Editing a minibinder against phosphoribosylglycinamide formyltransferase

The surface our binder covers is a patchwork of helices and loops on a bacterial phosphoribosylglycinamide formyltransferase, where small nonpolar patches lie among charged side chains. The binder is a helical miniprotein of 85 residues. All the structures and binding effects we discuss are model predictions, and experiments might show something different.

Here is the target: MHRKRLVVLASGTGTNLQALLDARDLGGDVVGVLSDRPAALALDRARDRGIPATAVELGADRARWEAELCARVADHAPDLVILAGFMRVLSVGFVHRWPVINVHPSLLPAFPGAHAVEDALAWGVKVAGVTVHFVDELVDNGPVIAQEAVDVLDDDTPATLHARMRRVEHRLLPSVVRAFCADRVDRDGRHVRIRP

Here is the starting binder, our first lead: MENLSREELKEFLKEVLDAYIFGEKSEELVEFLLNNEEYREAFFKKLEEVEEGKATVDELEEKILVLFKKKREEEKEEKKKEKKQ

Modelled complex:
């Protein structure tokens, strides 16, 4: 019986990748980590575990870049692609080729986009949160798999709120991936159910 | 900067950095910043920029990456000096 093959895309420090690597009984294997940034610490986390780590640096030709990224992902034959702090938008061709999930620091549909933490604080919400969702062709739009609320404290800055959200991400993302690897995630249009 | 004790400063740095760099690597960077005023001041300057709306949390993460890389570079240079002694 073959375990699920997981590919992680990351642009930064890779803390969500580390949470996946540290998870017990994930039910699948991270078989490749790719970044648009050669300096991403996520690549080092992969190398520390003996996992293939590849940088596909964005150049002037975005179409060529995405074709190369897609080919490098395809080399791993993934069952799931996980966006874990990946900063680039992926084309329809990419997101239709593999199931793709993302973790976003808001309770979607509230505060989509790159400034979710700052926008939540500026708006003055009392409850923020984290969403794990399937990725479709639109930014932060695909069907929600799981969400968890995060309280906004009176003295929060963007950094302290984001740090608290990250701790939730480190629990929620592995739980979703574990459910996926166990074939417990059922999708019907926009409605996603995780079976017990 | 502030009149924080070393312990108070350590707790603050750990709270913020642990979310961005995680685990043992976070602890290493906390100690590095505690012992290197120039890099610590650079970190707090970026943090202040984020609080003031002049930078984003993604830009804070980028600064943290740069600082971790600087730590590794200084550790490599220290090992080279120790081997020459």
């Amino acid at each position: 019986m073959h375990r699920k093959r997981l590919v992680v895309l990351a642009s930064g420090t890779g803390t969500n990748l580390q949470a996946l690597l540290d998870a017990r009984d994930l039910g699948g294997d991270v078989v490749g980590v790719l970044s648009d940034r050669p300096a991403a610490l996520a690549l080092d986390r992969a190398r520390d575990r003996g996992i293939p780590a590849t940088a596909v640096e964005l150049g002037a030709d975005r179409a060529r870049w995405e074709a190369e990224l897609c080919a490098r992902v395809a080399d791993h034959a993934p069952d799931l692609v996980i966006l874990a702090g990946f900063m680039r938008v992926l084309s329809v061709g990419f997101v239709h080729r593999w199931p793709v999930i993302n973790v976003h620091p808001s309770l979607l549909p509230a505060f989509p986009g790159a400034h979710a933490v700052e926008d939540a604080l500026a708006w003055g919400v009392k409850v923020a949160g984290v969403t794990v969702h399937f990725v479709d062709e639109l930014v932060d739009n695909g069907p929600v798999i799981a969400q968890e609320a995060v309280d906004v404290l009176d003295d929060d800055t963007p950094a302290t709120l984001h740090a608290r959200m990250r701790r939730v991400e480190h629990r929620l993302l592995p739980s979703v991936v574990r459910a996926f690897c166990a074939d417990r995630v059922d999708r019907d249009g926009r409605h996603v159910r995780i079976r017990p | 900067m502030e009149n924080l004790s070393r312990e108070e400063l350590k707790e603050f740095l750990k709270e913020v950095l642990d979310a961005y760099i995680f685990g043992e690597k976070s602890e290493e960077l906390v100690e590095f910043l505690l012992n290197n005023e120039e890099y610590r001041e650079a970190f707090f300057k970026k943090l202040e920029e984020v609080e003031e709306g002049k930078a984003t949390v993604d830009e804070l993460e980028e600064k943290i990456l740069v600082l971790f890389k600087k730590k590794r570079e200084e550790e490599k240079e220290e090992k080279k000096k120790e081997k020459k002694q």

The predicted grip of the Phe22Tyr, Leu60Phe variant neither tightens nor loosens appreciably, so the current lead stays. Either ring at binder loop position 22 rests against target Thr15, Gln18, Ala19 and His170, suggesting that the hydroxyl adds little. Binder Phe60 finds no lasting contact.

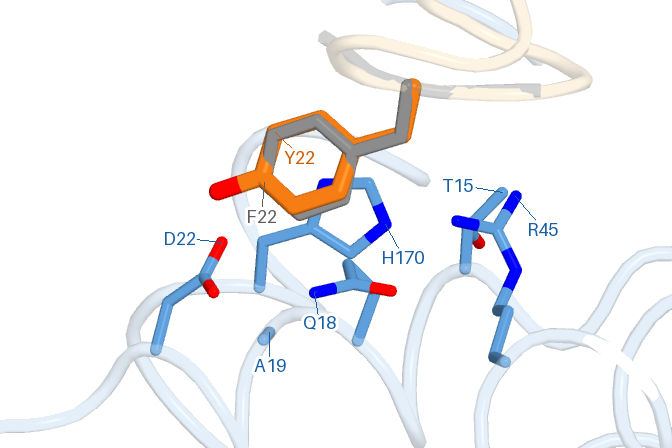
Phe22Tyr beside target Thr15, Gln18 and His170, with the old side chain gray, the new one orange and target residues blue. Here and below, any dashes link polar atoms that lie close in one sampled model; some don't hold up in repeat predictions, and the text doesn't count them.

Due to Ile21Gln and Val57Glu, the modelled interaction is undermined. The variant cannot be placed reliably. In the current lead, Ile21 touches target Leu41, and Val57 touches target Val117 and Pro158, so polar replacements plausibly suit these greasy neighbors poorly.

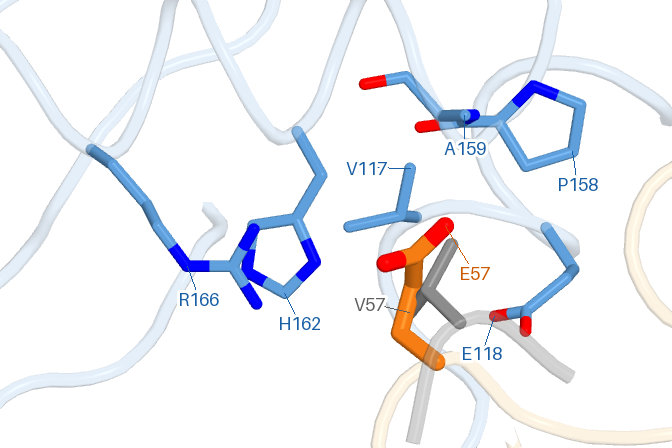
Val57Glu near target Val117, Glu118 and Pro158.

Under Tyr20Trp and Glu61Gln, predicted affinity goes down, again without a dependable structure. Tryptophan may crowd target His162, and neutral glutamine cannot keep binder Glu61's salt bridge to target Arg166, but we cannot separate the two effects.

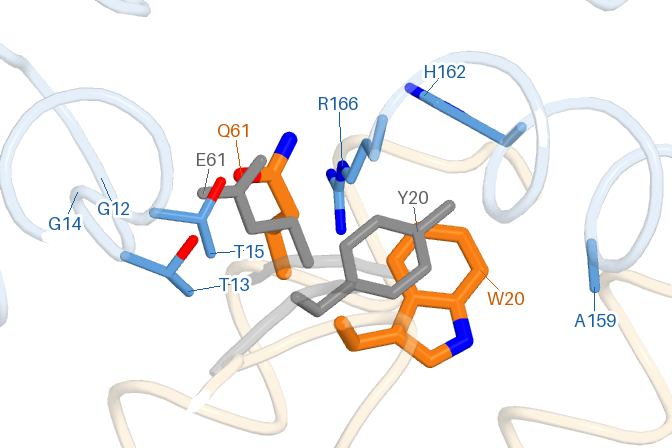
Tyr20Trp and Glu61Gln near target Thr13, His162 and Arg166.

The Val57Leu, Leu65Thr variant is predicted to bind better and becomes the current lead. In the binder's fourth helix, Leu57 keeps valine's contacts and also reaches target Ala159, perhaps filling that patch more fully. Binder Thr65 lets go of target Thr13 but stays against target Leu41.

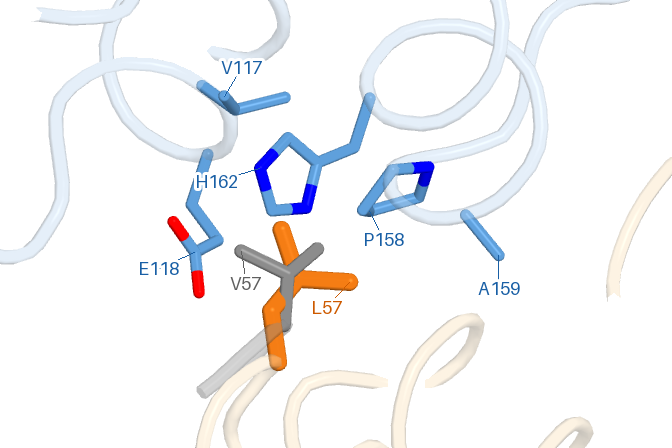
Val57Leu among target Val117, Pro158, Ala159 and His162.

Together, Tyr20Phe, Phe22Met, Asp58Gln and Phe68Tyr within the binding region favor predicted binding, and all are carried forward. The binder's flexible Met22 reaches target Thr15, Gln18 and His170, where the previous lead's ring met only Gln18. That fit may offset the loss of a hydrogen bond to target His162 at position 20 and a salt bridge to target Arg37 at position 58. Binder Tyr68 stays on target Leu41.

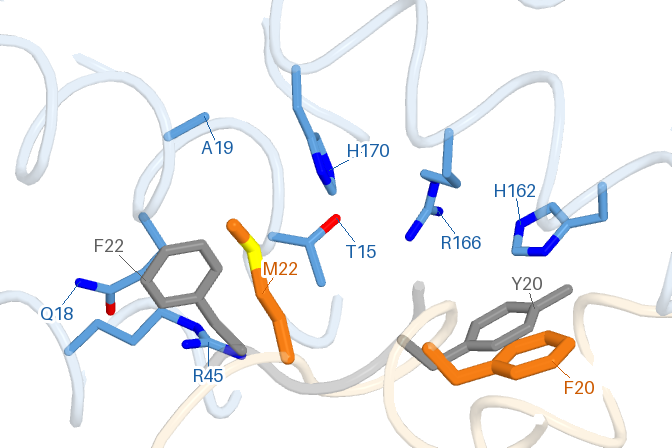
Phe22Met and Tyr20Phe with target Thr15, Gln18, His162 and His170.

Were the binder to take on Phe20Tyr, Ile21Gly and Leu57Glu, the expected result would be a large loss of binding. No trustworthy arrangement emerges. Glycine removes the side chain that covered target Leu41, while glutamate brings a probably unwelcome charge near target Val117 and Glu118.

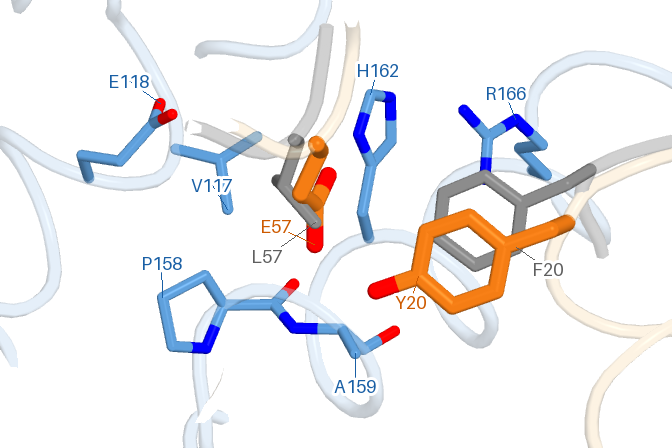
Leu57Glu and Phe20Tyr near target Val117, Glu118 and His162.

The computed grip of the Ile21Val, Glu62Pro variant loosens sharply. The shorter valine keeps the backbone hydrogen bond with target Arg45 but no longer reaches target Leu41. Proline forfeits a salt bridge to target Arg37 and may also distort the binder's fourth helix.

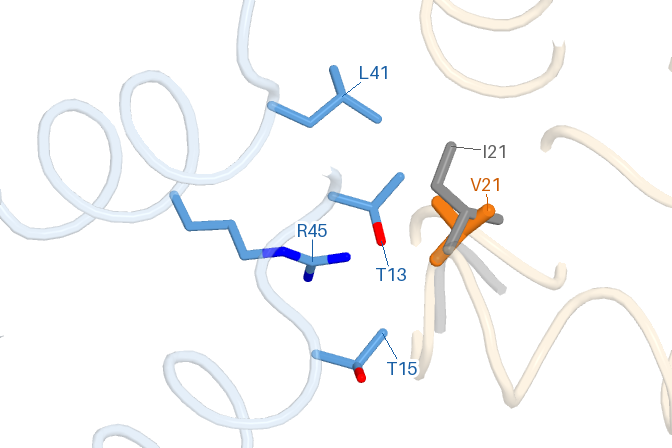
Ile21Val beside target Leu41 and Arg45.

Due to Phe20Tyr, Leu57Glu, Gln58Asp and Tyr68Phe, the predicted interaction is badly undermined. Three of these edits restore earlier residues, so suspicion falls on binder Glu57. It gains a hydrogen bond to target His162 but loses hold of target Val117 and Glu118, whose negative charge may repel it.

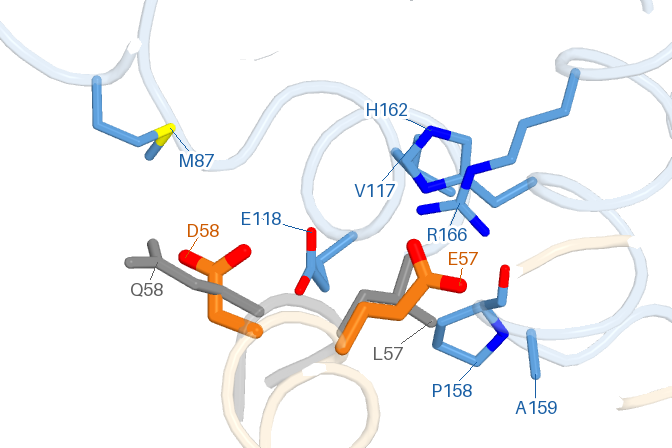
Leu57Glu and Gln58Asp with target Met87, Glu118 and His162.

Under Met22Asp, Glu51Arg and Tyr68Arg, modelled affinity goes far down. With no reliable placement, we can only infer why. The short, charged aspartate seems a poor substitute for methionine against target Thr15, Gln18 and His170, though the other edits alter charge too.

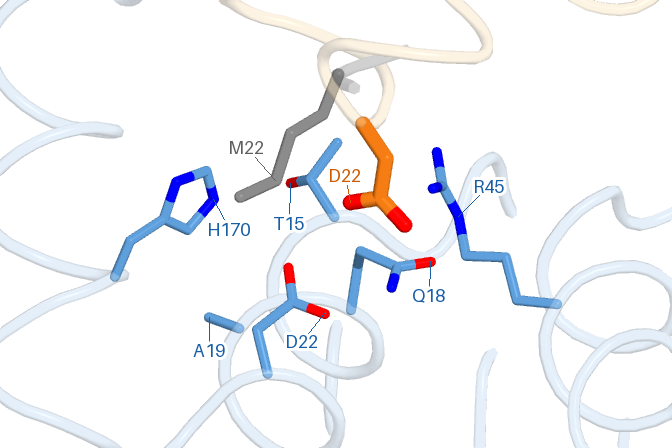
Met22Asp, overlaid on the current lead's pose, near target Thr15, Gln18 and His170.

The Phe20Tyr, Leu57Tyr, Glu61Asp variant is predicted to bind much worse. Binder Tyr57 loses leucine's contacts with target Glu118 and Pro158, perhaps through its bulk. Binder Asp61 forms a salt bridge with target Arg166, yet seems too short to keep glutamate's hydrogen bonds to target Thr13.

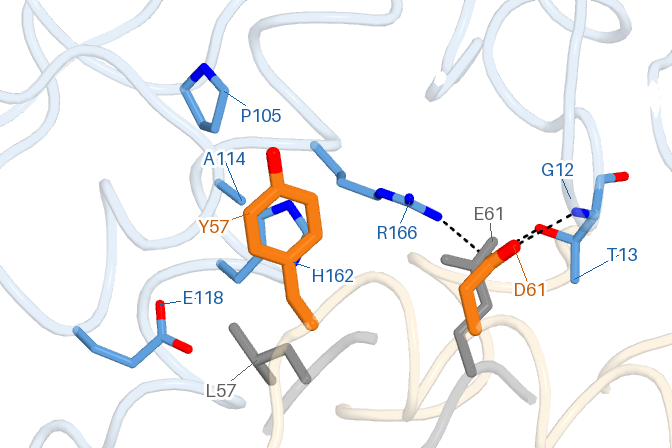
Leu57Tyr and Glu61Asp with target Thr13, Glu118 and Arg166.

Ile21Val, Glu51Tyr and Lys69Arg at the interface disfavor computed binding. Valine again falls short of target Leu41, while tyrosine stays against target Thr157. Arginine adds hydrogen bonds to the backbone of target Ala39 and Ala40, so extra bonds alone do not guarantee a gain.

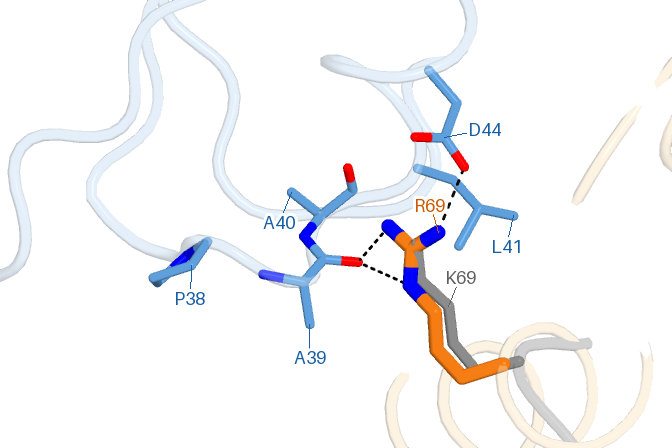
Lys69Arg beside target Ala39, Ala40 and Asp44.

Were the binder to adopt Ala19Tyr, Leu47Ile, Val50Ile and Glu61Arg, we would expect a steep loss of binding. The structure is too uncertain to read. Tyrosine may be too large beside target Ala163, and arginine would bring a positive charge close to target Arg166.

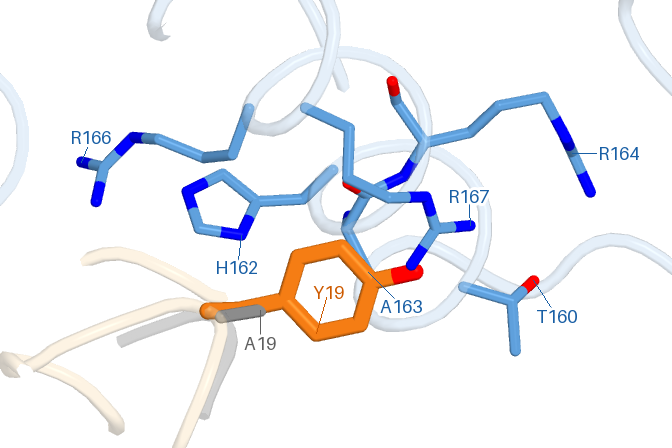
Ala19Tyr, overlaid on the current lead's pose, near target Ala163 and Arg166.

The modelled grip of the Met22Ile, Glu51Arg, Lys69Tyr variant loosens greatly. Binder positions 22 and 51 keep their partners. Position 69 loses its salt bridge to target Asp44, but binder Lys25 picks one up, so the contacts do not readily explain a drop this large.

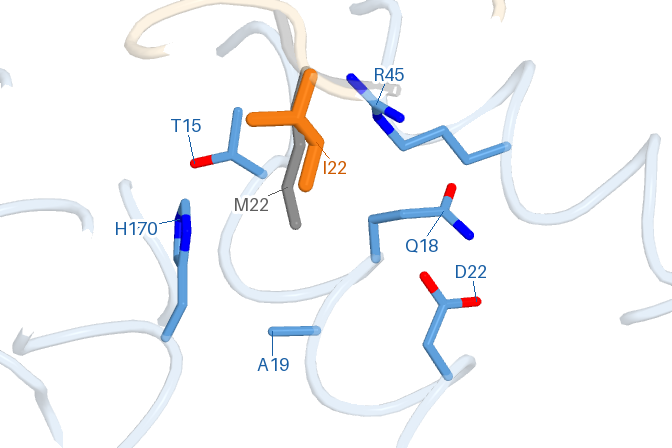
Met22Ile beside target Thr15, Gln18 and His170.

Due to Gln58Ile and Glu61Thr, the predicted interaction is weakened. Binder position 58 only grazes the target either way. The likelier cause is the short threonine, which gives up glutamate's hydrogen bonds to the backbone and side chain of target Thr13.

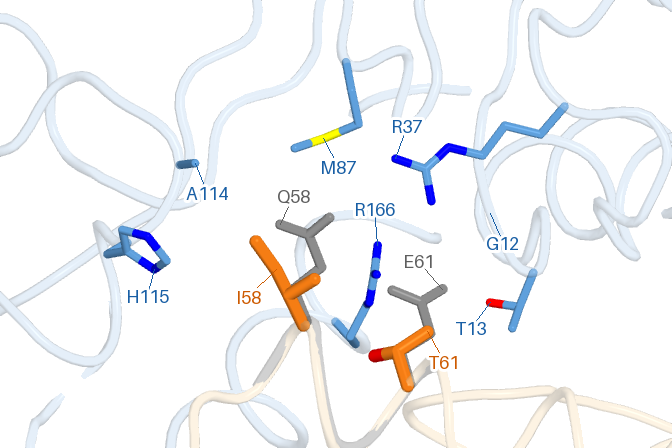
Glu61Thr and Gln58Ile with target Thr13, Met87 and His115.

Under Glu2Lys, Ala19Pro and Leu47Phe, predicted affinity goes up substantially, and this variant becomes the current lead. Binder Phe47 settles onto target Ala159, which leucine only brushed. Binder Pro19 keeps alanine's contacts with target Ala163 and Arg166 and may stiffen the local backbone, while Lys2 has no stable partner.

Elsewhere, binder Glu51 gains hydrogen bonds to target Thr157 and the Ala159 backbone, and binder Glu61 regains its salt bridge to target Arg166. We cannot credit any single edit.

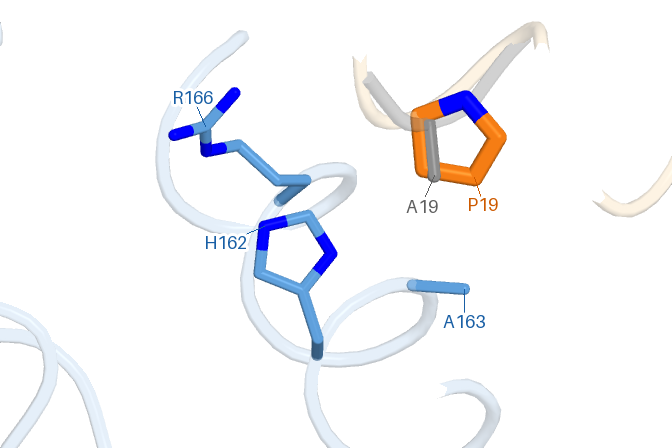
Ala19Pro beside target His162, Ala163 and Arg166.

The Leu57Val, Glu61Tyr variant binds far worse in the prediction. The smaller valine loses its close fit against target Val117 and Glu118. Tyrosine trades the salt bridge to target Arg166 for a hydrogen bond, and it touches target Thr13 without bonding to it, apparently a poor exchange.

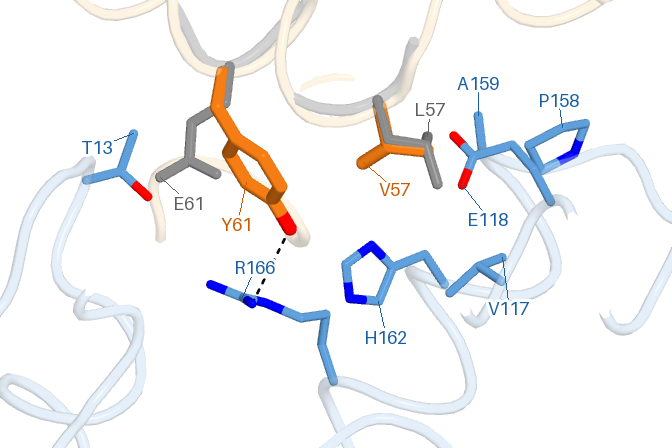
Leu57Val and Glu61Tyr with target Thr13, Val117 and Arg166.

Phe47Tyr, Glu51Asn, Tyr68Arg and Lys69Arg within the binding region strongly disfavor modelled binding. Binder Tyr47 still meets target Ala159, but the shorter Asn51 misses that residue's backbone. Binder Arg68 takes over the salt bridge to target Asp44, while Arg69 loses lysine's hold on the target altogether. Either loss may contribute.

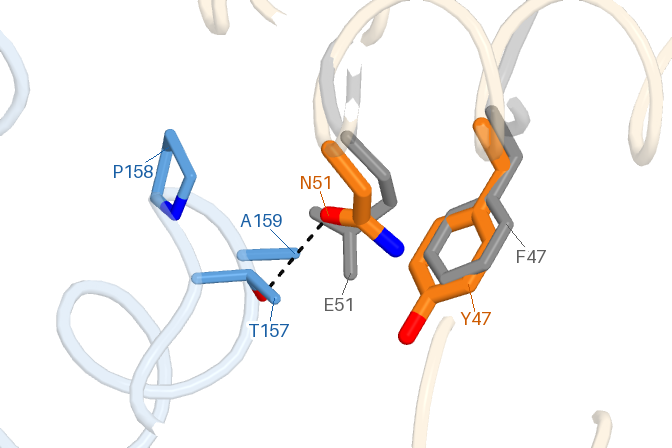
Glu51Asn and Phe47Tyr near target Thr157, Pro158 and Ala159.

The best design overall therefore carries Glu2Lys, Ala19Pro, Tyr20Phe, Phe22Met, Leu47Phe, Val57Leu, Asp58Gln, Leu65Thr and Phe68Tyr. Its interface is confidently modelled, and it is predicted to bind far better than the starting binder.

Here is its sequence: MKNLSREELKEFLKEVLDPFIMGEKSEELVEFLLNNEEYREAFFKKFEEVEEGKATLQELEEKITVLYKKKREEEKEEKKKEKKQ

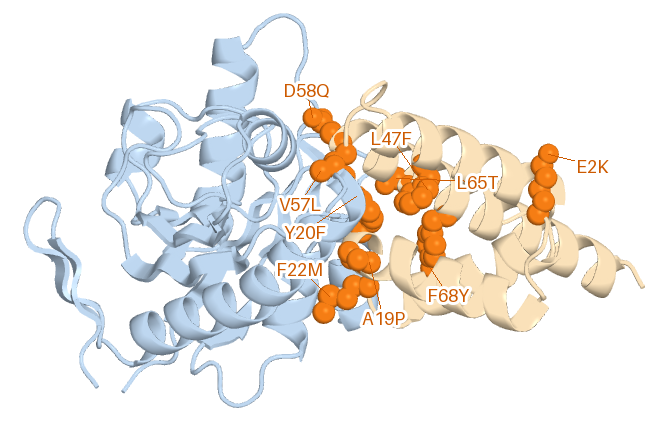
The whole final complex, with the target pale blue, the binder pale orange and side chains that differ from the start as orange spheres.

So what does this target want? Since the edits came in groups, our reading of each position is an inference. The predictions favor nonpolar binder side chains of well-matched size: leucine at 57 against target Val117 and Pro158, isoleucine at 21 against target Leu41, and phenylalanine at 47 against target Ala159. They also favor proline at 19, phenylalanine at 20 beside target His162, and an uncharged side chain such as methionine at 22.

Among the binder's polar positions, they favor glutamate at 61 for target Thr13 and Arg166, at 51 for target Thr157 and the Ala159 backbone, and at 62 for target Arg37, along with lysine at 69 for target Asp44. They argue against a negative charge or a bulky ring at 57, a shorter or polar side chain at 21, and proline at 62. And every variant that replaces binder Glu61, even with aspartate, is predicted to bind worse.